Residue-level determinants of predicted minibinder binding to a plasmid stabilization protein

The target is a plasmid stabilization protein from an unclassified member of Candidatus Omnitrophota; the sequence used may be one domain of it. The binder is an 80-residue minibinder. Every structure and every binding effect reported here is a calculation, not a measurement.

Target sequence: MIQFLYKAKFKKLFLELSDQEKELVILADEEIRDYYVTGKASYGLRIKRLYSDKVEGEVFEARVSSSLRILWTKQKNEIIFALLGTHNDLQRFLKNL
Starting design: QALEEAEAALEAYENGSGREKSRAYVDIFLALVDLQGVDDPDQRGVSLESFPPETQRRIQRARKEWIREMRRRRDRDDDQ

A model of the two together, with the target as the first chain:
Amino acid sequence: MIQFLYKAKFKKLFLELSDQEKELVILADEEIRDYYVTGKASYGLRIKRLYSDKVEGEVFEARVSSSLRILWTKQKNEIIFALLGTHNDLQRFLKNL
Amino acid sequence: QALEEAEAALEAYENGSGREKSRAYVDIFLALVDLQGVDDPDQRGVSLESFPPETQRRIQRARKEWIREMRRRRDRDDDQ
Repeated sequence: MIQFLYKAKFKKLFLELSDQEKELVILADEEIRDYYVTGKASYGLRIKRLYSDKVEGEVFEARVSSSLRILWTKQKNEIIFALLGTHNDLQRFLKNL
Repeated sequence: QALEEAEAALEAYENGSGREKSRAYVDIFLALVDLQGVDDPDQRGVSLESFPPETQRRIQRARKEWIREMRRRRDRDDDQ
């Protein structure tokens, strides 16, 4: 059974967003959860695997808006929502791990 | 704590309209994020199922309603 969890940094980044961005993140969160339940991703979600030799398991990003992305990791049955930011922000975070 | 946050947010959601509902739903989401935090190992395995059954039903109803409205808004903004 897949368990969904949140990093403290995700919450911190979420709280810094505008009201509209918060709503879009919650919608993306729901669509990602639906993907893992149904096996079918919304086309607009644009799920992409990212590669890092510093992270255990698989790393993914998805589109929240034109500029905002959501990052999670998957290991076994755990999905951990970890980061929010632009694509460049996420790449920078992965480099600096 | 997460239960108290969720129940307060549910009351605000159910009694609010427009932006009041959206702000209240963000608070419901935050209560669930707090419940499912990975950085506290004592919280592992705690989930929505730990809430009273009526509270679970209220959250599920609010989620279905709110997600439907946000999808409708997203589609309208993209097309309009």

In the starting model, the binder uses its second helix, the loop after it and its third helix. On helix 2, Phe29 is the most buried contact, resting against the target's Tyr6, Phe10, Phe14, Ile26 and Asp29. Leu30, Val33, Val26 and Tyr25 extend this greasy surface, while the binder's Asp34 pairs with the target's Lys11. In the loop, Gln36 and Val38 both share backbone hydrogen bonds with Tyr6, and Arg44 pairs with Glu78. Helix 3 lies along an acidic stretch of the target: Trp66 covers Glu23 and Ile26, Ile67 meets Leu27 and Glu30, and Arg71, Arg73 and Arg74 form salt bridges with acidic residues. Each variant below is compared with the working design, the best found up to that point.

1. The first variant carries R44Y, in the loop. Arg44 forms a salt bridge with the target's Glu78. R44Y is expected to leave binding about as it is, and the working design stays unchanged. Tyr44 makes a hydrogen bond to Glu78 in place of the salt bridge. The likely reading is that the charge pair at this position adds little.

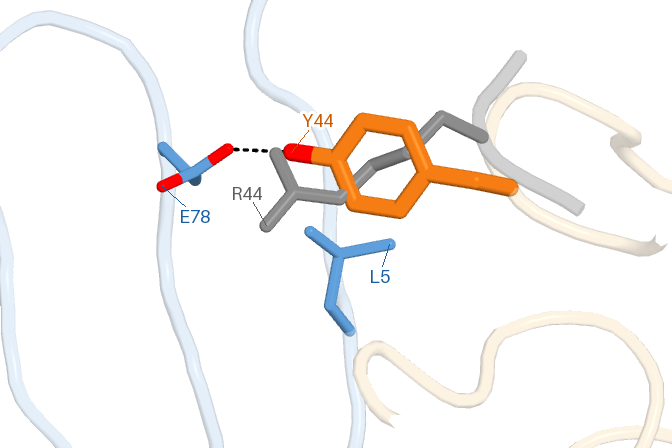
Close-up of R44Y, with the old side chain in gray, the new one in orange and the target's Leu5 and Glu78 in blue. The close-ups each come from a single predicted structure, whose polar contacts are dashed; only those that persist from model to model count as bonds in the text.

2. This variant combines L30Y, Q36R, V38A and R73K. Leu30 rests against Lys11, Phe14 and Leu15; Gln36 and Val38 line the loop contact with Leu5 and Tyr6, each with a backbone hydrogen bond to Tyr6; Arg73 pairs with Glu23. A note on the four together: they are predicted to weaken affinity for the target greatly, so they are not kept. Tyr30 keeps Phe14 and Leu15 but not Lys11, Arg36 only grazes Lys11, Ala38 has no lasting contact, and Lys73 hardly meets Glu23. Phe29 also loses Tyr6 and Phe10. The loss of apolar contact probably contributes, though no single substitution can be blamed.

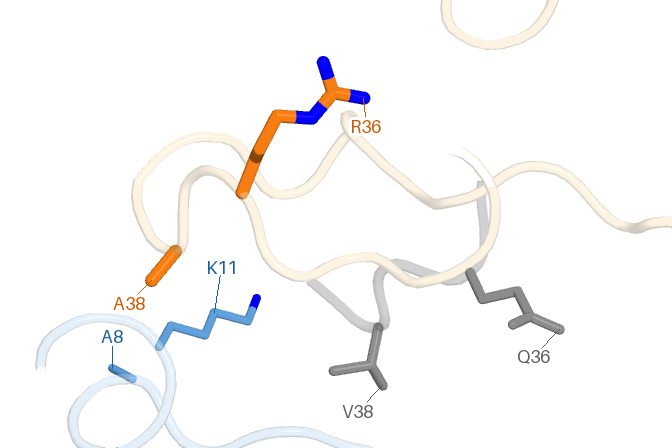
Close-up of Q36R and V38A, with the old binder laid onto the new pose and the target's Ala8 and Lys11 drawn.

3. V26F enlarges an apolar side chain on helix 2. Val26 touches the target's Phe14 and the side chain of Lys22. The substitution yields a binder that, compared with the working design, is predicted to grip the target about as firmly; the working design stands. Phe26 keeps Lys22, leaves Phe14, and reaches Asp19, Glu23 and Ile26. Elsewhere, Phe29 loses Tyr6, Val33 loses Lys11 and Arg71 loses Glu31. The new contacts may simply offset the lost ones.

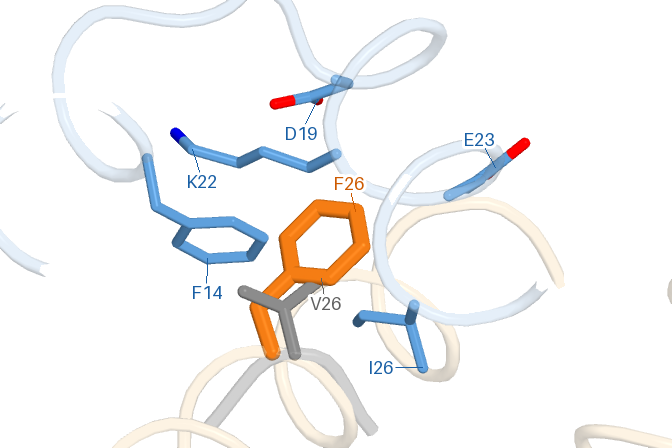
Close-up of V26F with the target's Phe14, Asp19, Lys22, Glu23 and Ile26.

4. Here F29A, V33T, R44Q and I67A are combined. Phe29 fills the pocket formed by Tyr6, Phe10, Phe14, Ile26 and Asp29; Val33 lies on Tyr6 and Lys11; Arg44 pairs with Glu78; Ile67 covers Leu27 and Glu30. Swapping in all four is predicted to leave a weaker binder of the target, and the working design is retained. The pose shifts. Ala29 keeps only Ile26, Thr33 and Ala67 make marginal contact, and Gln44 makes none that lasts. Tyr25 gains a hydrogen bond to Glu30, which evidently does not compensate. Three of the four changes remove apolar bulk, a plausible cause.

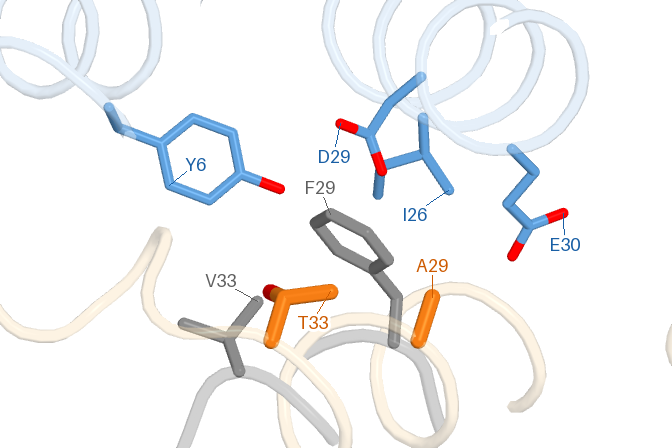
Close-up of F29A and V33T, with the old binder laid onto the new pose and the target's Tyr6, Ile26, Asp29 and Glu30 drawn.

5. This variant joins V26W, L30Y, D34Y and R73H. Val26 touches Phe14 and Lys22, Leu30 rests on Lys11, Phe14 and Leu15, the binder's Asp34 pairs with Lys11, and Arg73 pairs with Glu23. The set is expected to weaken binding severely, and it is dropped. Trp26 moves to Asp19, Lys22, Glu23 and Ile26; Tyr30 keeps only Phe14; Tyr34 lies against Lys11 and Leu15; His73 has no lasting contact. Phe29 again loses Tyr6 and Phe10. Two salt bridges vanish, which may matter, but the four effects cannot be separated.

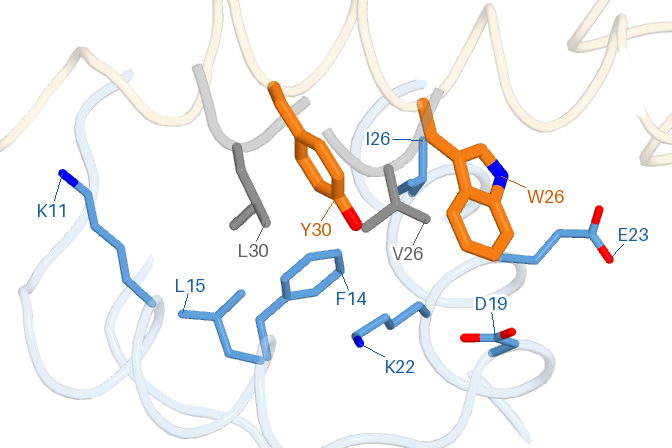
Close-up of V26W and L30Y with the target's Lys11, Phe14, Leu15, Asp19, Lys22, Glu23 and Ile26.

6. Y25E, V26E, R71D and R74K are introduced together. Tyr25 rests on Ile26, and Val26 on Phe14 and Lys22. Arg71 and Arg74 both cover Leu27 and pair with Glu31, and Arg71 also pairs with the target's own Asp34. A note on this set: the model predicts a large loss of affinity for the target, and the working design does not change. Glu25 scarcely reaches Ile26. Glu26 gains a salt bridge with Lys22 but sits near the like charge of Asp19. Asp71 and Lys74 hold nothing steadily. Placing more negative charge near an acidic surface is a likely problem.

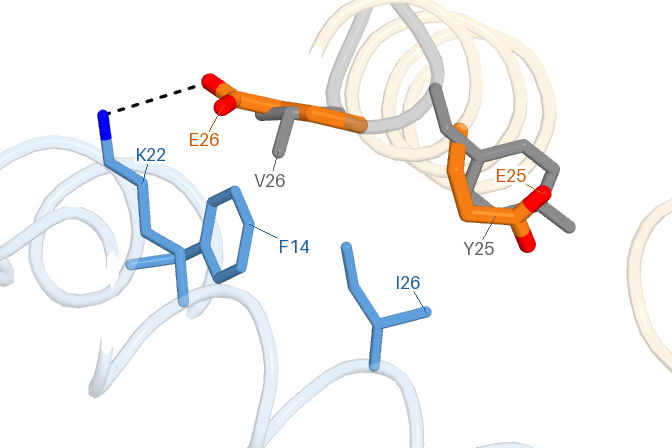
Close-up of Y25E and V26E with the target's Phe14, Lys22 and Ile26.

7. The next variant has V33A, R63Q, R71E and R74N. Val33 lies on Tyr6 and Lys11, Arg63 only brushes Glu30, and Arg71 and Arg74 make the contacts described above. The combination yields a binder that, compared with the working design, is predicted to grip the target far less firmly; it is set aside. Ala33 keeps both its partners and Gln63 settles against Glu30, but Glu71 now faces the like charge of Glu31 and Asn74 has no lasting contact. Reversing the charge at 71 is a reasonable suspect, not an isolated cause.

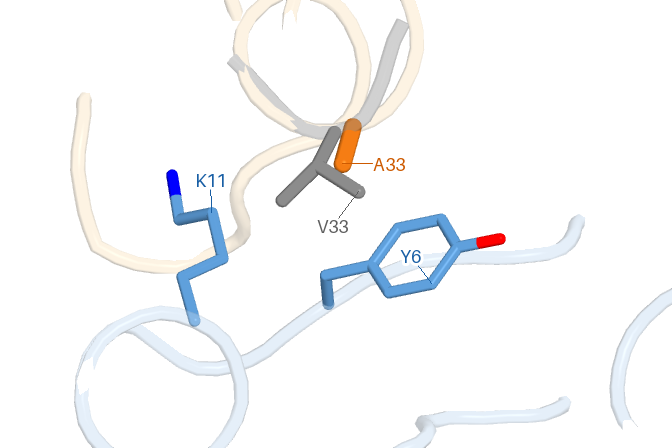
Close-up of V33A with the target's Tyr6 and Lys11.

8. W66F exchanges one aromatic residue for a smaller one on helix 3. Trp66 lies against the target's Glu23 and Ile26. Swapping it in is predicted to leave the binder a stronger binder of the target, and W66F enters the working design. Phe66 keeps both contacts, and the neighboring Met70 now also reaches Leu27. The smaller ring may suit this spot better, though the contacts alone explain the gain only in part.

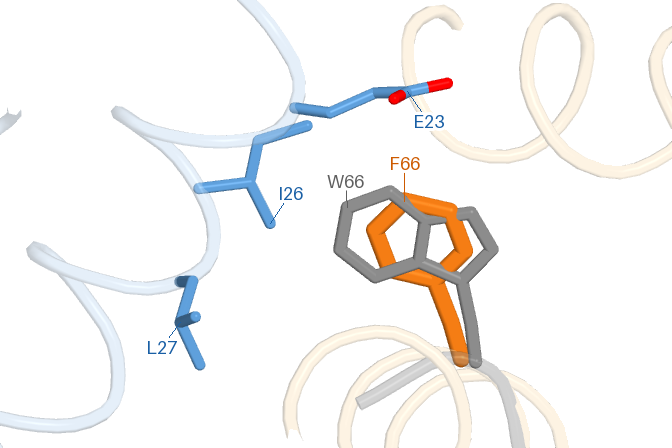
Close-up of W66F with the target's Glu23, Ile26 and Leu27.

9. R23Q, L30H, F66D and R74Y are made on the updated working design. Arg23 pairs with the target's Asp19, Leu30 covers Lys11, Phe14 and Leu15, Phe66 rests on Glu23 and Ile26, and Arg74 covers Leu27 and pairs with Glu31. Together they are expected to weaken binding, and none is carried forward. Gln23 barely meets Asp19, His30 keeps only Leu15, and Asp66 just grazes Ile26. Tyr74 finds Gln20, Glu23 and Leu24, with a hydrogen bond to Glu23. An acidic residue at 66 is poorly matched to Ile26 and Glu23, which may be part of the cost.

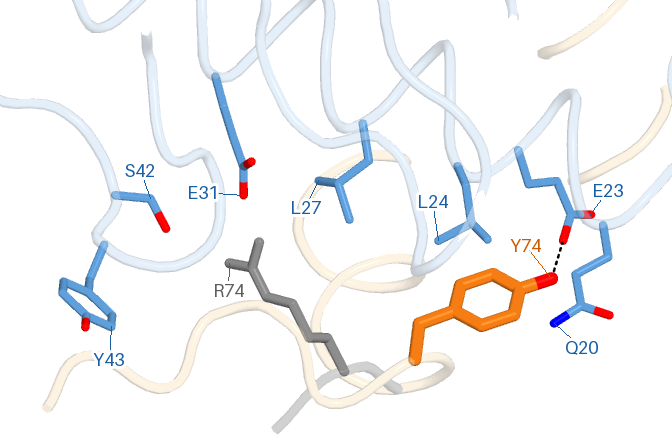
Close-up of R74Y with the target's Gln20, Glu23, Leu24, Leu27, Glu31, Ser42 and Tyr43.

10. R19Q stands alone, near the start of helix 2. Arg19 makes only marginal contact with the target's Asp19. A note on R19Q: it is predicted to leave affinity for the target about as it is, so the working design remains. Gln19 has no lasting contact, and Met70 loses Leu27. Since Arg19 has little hold to begin with, little is probably lost.

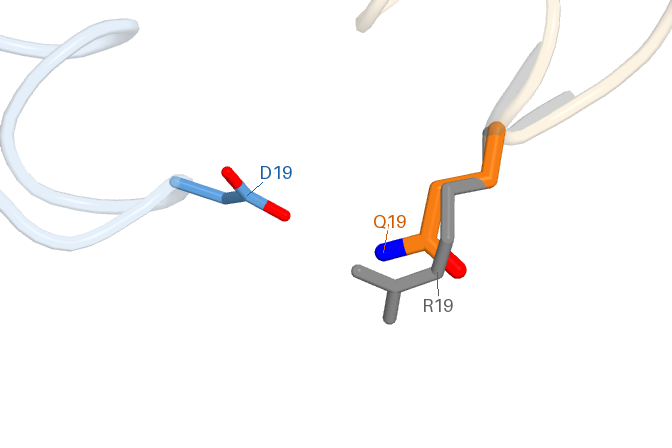
Close-up of R19Q with the target's Asp19.

11. This variant combines D34L, D39F, R44K and R71F. The binder's Asp34 pairs with Lys11, Asp39 hydrogen-bonds to the backbone of Ala8, Arg44 pairs with Glu78, and Arg71 pairs with the target's Glu31 and Asp34. The set yields a binder that is predicted to hold the target far less firmly than the working design, which is kept. Leu34 still lies on Lys11, Phe39 covers Leu5 and Ile80 and shares a backbone hydrogen bond with Tyr6, and Phe71 covers Leu27, while Lys44 has no lasting contact. The new apolar contacts do not appear to repay the lost charge pairs.

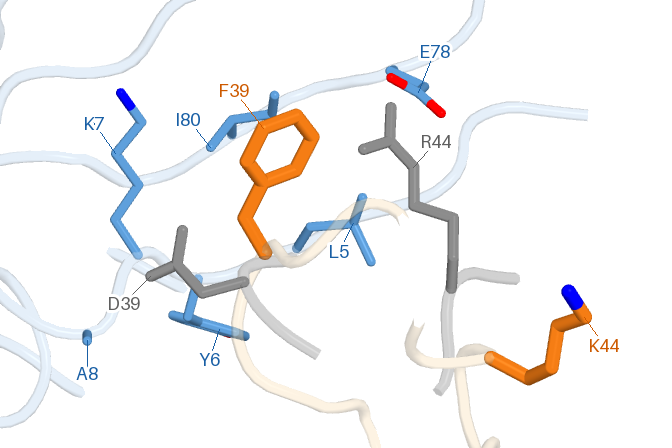
Close-up of D39F and R44K with the target's Leu5, Tyr6, Lys7, Ala8, Glu78 and Ile80.

12. S22G, F29Q, R44Q and R73E come together. Ser22 hydrogen-bonds to Glu23, Phe29 fills its pocket of five target residues, Arg44 pairs with Glu78 and Arg73 with Glu23. Swapping in the four is predicted to leave a far weaker binder of the target, and the working design is unchanged. Gln29 keeps only Ile26, Gly22 is marginal, and Gln44 and Glu73 hold nothing steadily. Leu30 and Val33 also lose Lys11, and Val33 loses Tyr6. A polar side chain in the Phe29 pocket is a likely contributor.

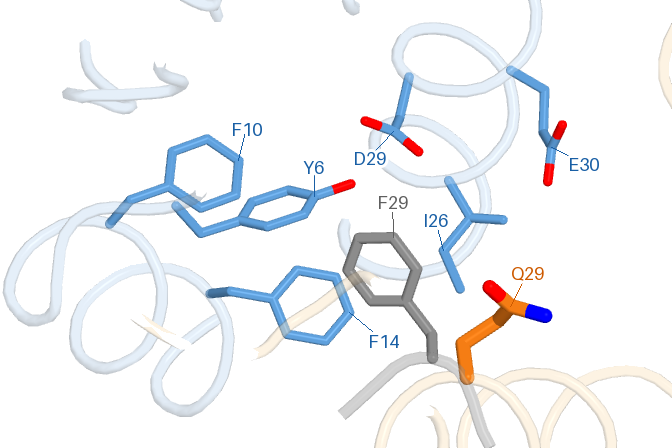
Close-up of F29Q with the target's Tyr6, Phe10, Phe14, Ile26, Asp29 and Glu30.

13. R19Y, S22Y, F29M and D34Q are combined. Arg19 is marginal, Ser22 hydrogen-bonds to Glu23, Phe29 occupies its pocket, and the binder's Asp34 pairs with Lys11. The set is expected to weaken binding greatly and is discarded. Met29 keeps only Ile26, Gln34 hardly meets Lys11, and Tyr19 and Tyr22 merely graze Glu23. Met29 is apolar yet fails to keep the aromatic residue's contacts, so apolar character alone may not be enough there.

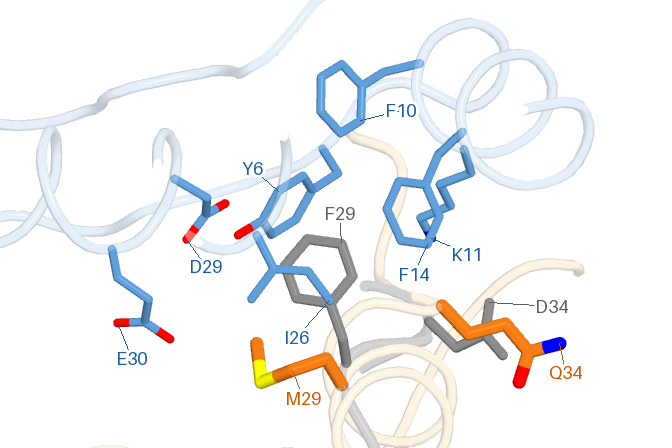
Close-up of F29M and D34Q with the target's Tyr6, Phe10, Lys11, Phe14, Ile26, Asp29 and Glu30.

14. Q36N shortens a polar loop residue. Gln36 rests on Leu5 and Tyr6, shares a backbone hydrogen bond with Tyr6, and uses its side chain to hydrogen-bond to Arg33 and the backbone of Phe4. A note on Q36N: predicted affinity for the target stays about the same, and the working design stands. Asn36 keeps the Leu5 and Tyr6 contacts and the shared backbone bond but loses the two side-chain bonds. Those two bonds probably contribute little.

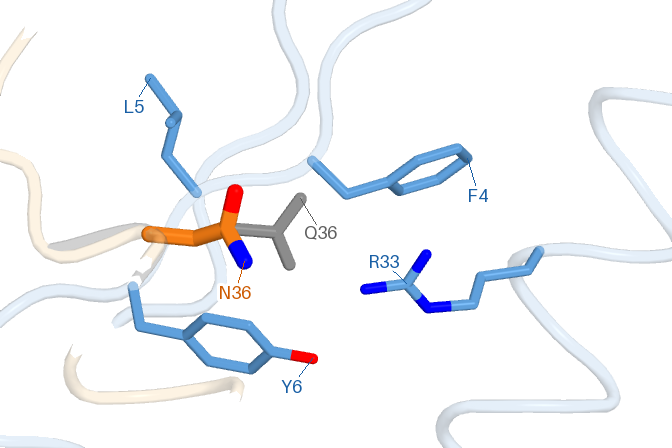
Close-up of Q36N with the target's Phe4, Leu5, Tyr6 and Arg33.

15. R44Y is tested again, now beside Phe66. Arg44 still pairs with Glu78. The substitution yields a binder that is predicted to grip the target about as firmly as the working design, which is not replaced. This time Tyr44 makes no lasting contact at all. That the prediction still holds level again suggests that the Glu78 salt bridge carries little weight.

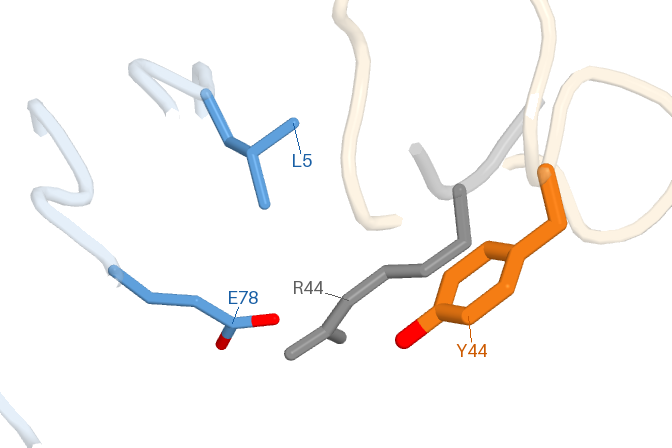
Close-up of R44Y with the target's Leu5 and Glu78.

16. S22L, V38A, R63K and M70V are introduced together. Ser22 hydrogen-bonds to Glu23; Val38 covers Leu5, Tyr6, Lys7 and Ile80 and shares a backbone bond with Tyr6; Arg63 brushes Glu30; Met70 rests on Glu23 and Leu27. Swapping in the four is predicted to leave a stronger binder of the target, and all four join the working design. Leu22 lies against Glu23, Ala38 keeps the backbone bond and all but the Tyr6 packing, Lys63 forms a salt bridge with Glu30, and Val70 keeps both partners. Asp39 also gains a salt bridge with Lys7, while Arg73 loses Glu23. The new charge pairs may help, but the gain belongs to the set.

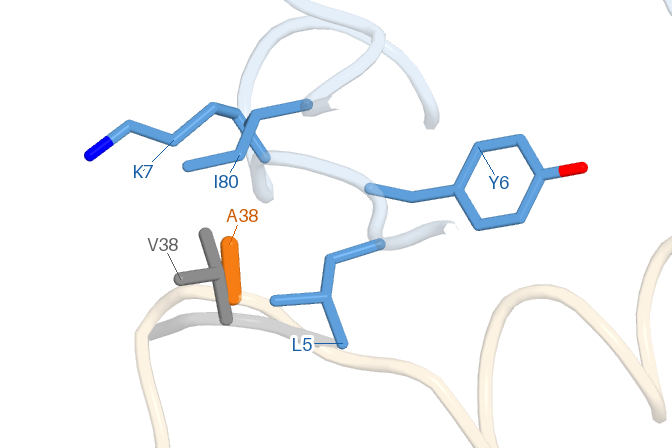
Close-up of V38A with the target's Leu5, Tyr6, Lys7 and Ile80.

17. V33M, G45R, R71F and R74Y are made on this newer working design. Val33 lies on Tyr6 and Lys11, the backbone of Gly45 hydrogen-bonds to Gln3, and Arg71 and Arg74 cover Leu27 and pair with Glu31. The combination is expected to weaken binding, and it is not adopted. Met33 gains Phe10 and Phe14, but Arg45 has no lasting contact and Phe71 hardly meets Leu27. Tyr74 rests on Gln20, Glu23 and Leu24, with a hydrogen bond to Glu23. Both salt bridges to Glu31 are gone, a probable part of the loss.

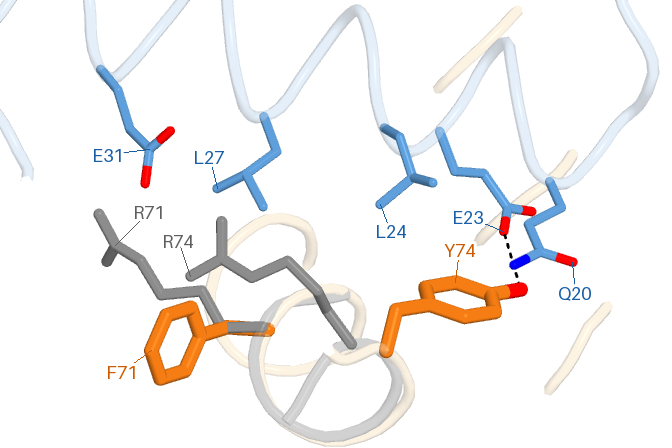
Close-up of R71F and R74Y with the target's Gln20, Glu23, Leu24, Leu27 and Glu31.

18. R23Q, D34L, R44P and E49K form the next set. Arg23 and Glu49 make marginal contacts with Asp19 and Met1, the binder's Asp34 pairs with Lys11, and Arg44 covers Leu5 and pairs with Glu78. A note on the four: they are predicted to weaken affinity for the target, and the working design stays. Gln23 remains marginal, Leu34 lies on Lys11 without a charge to offer it, Pro44 scarcely meets Leu5, and Lys49 holds nothing. Leu30 and Ala38 also lose lysine contacts. Losing the Asp34 charge pair may contribute.

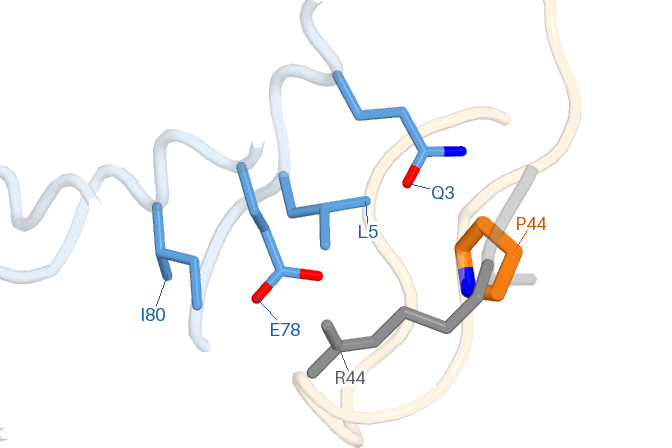
Close-up of R44P with the target's Gln3, Leu5, Glu78 and Ile80.

19. F66L replaces an aromatic side chain with a branched apolar one. Phe66 rests on Glu23 and Ile26. The substitution yields a binder that, compared with the working design, is predicted to grip the target less firmly, so Phe66 stays. Leu66 keeps Ile26 but loses Glu23. Val26 also loses Ile26 and Phe29 loses Tyr6, although Arg73 regains its salt bridge with Glu23. Apolar character alone seems insufficient here; an aromatic ring appears to be preferred.

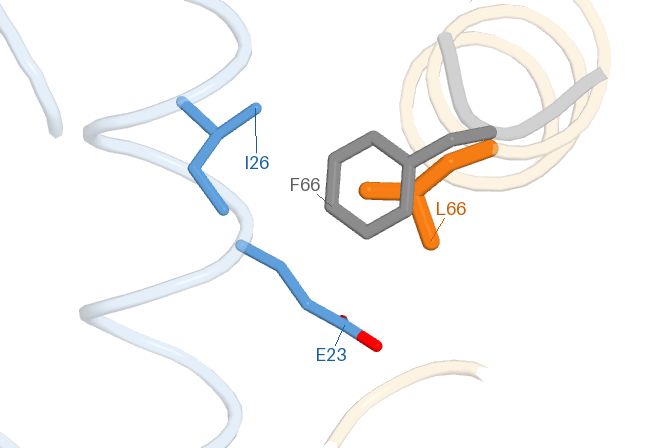
Close-up of F66L with the target's Glu23 and Ile26.

The best design overall is therefore the one reached with the S22L, V38A, R63K and M70V set, which also carries W66F. It is predicted to bind far better than the starting design, with a confidently modelled interface.

Final design: QALEEAEAALEAYENGSGREKLRAYVDIFLALVDLQGADDPDQRGVSLESFPPETQRRIQRAKKEFIREVRRRRDRDDDQ

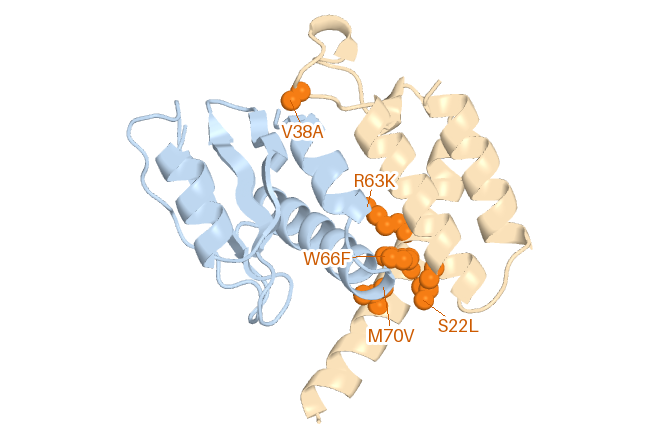
The whole final complex, with the target in pale blue, the binder in pale orange and the side chains that differ from the start as orange spheres.

What this target wants from a binder, as far as the predictions show, is an apolar helix 2, a close-fitting loop and a mostly basic helix 3. The clearest evidence is at position 66, where single substitutions favor Phe over both Trp and Leu: a mid-sized aromatic ring against Ile26 and Glu23.

On helix 2, the predictions favor keeping Phe29 in the pocket of Tyr6, Phe10, Phe14 and Ile26, with Leu30 and Val33 beside it. Ala, Gln and Met at 29 all lose most of that pocket, and every set that changes 29, 30 or 33 is predicted to be weaker, though none of these positions is tested alone. Position 26 accepts Phe as well as Val. An acidic residue at 34, facing Lys11, is also favored, since every set that removes it loses, again without isolation.

In the loop, the shared backbone hydrogen bonds with Tyr6 are worth keeping, along with small or modest side chains at 36 and 38. Asn36 does as well as Gln36. Ala38 appears in one losing set and one winning set, so its own effect is open. Position 44 is permissive for Tyr; its other replacements occur only in losing sets.

On helix 3, Glu23, Glu30 and Glu31 call for positive charge. Arg71 and Arg74 are best kept, and acidic residues near this surface are best avoided, although those losses too come from combined substitutions. Lys63 belongs to a winning set. Arg73 seems less critical, because the design improves even as its salt bridge is lost. Arg19 can become Gln at little predicted cost. The general lesson is to protect the apolar center first, match charge around it, and treat any lesson drawn from a combined set as provisional.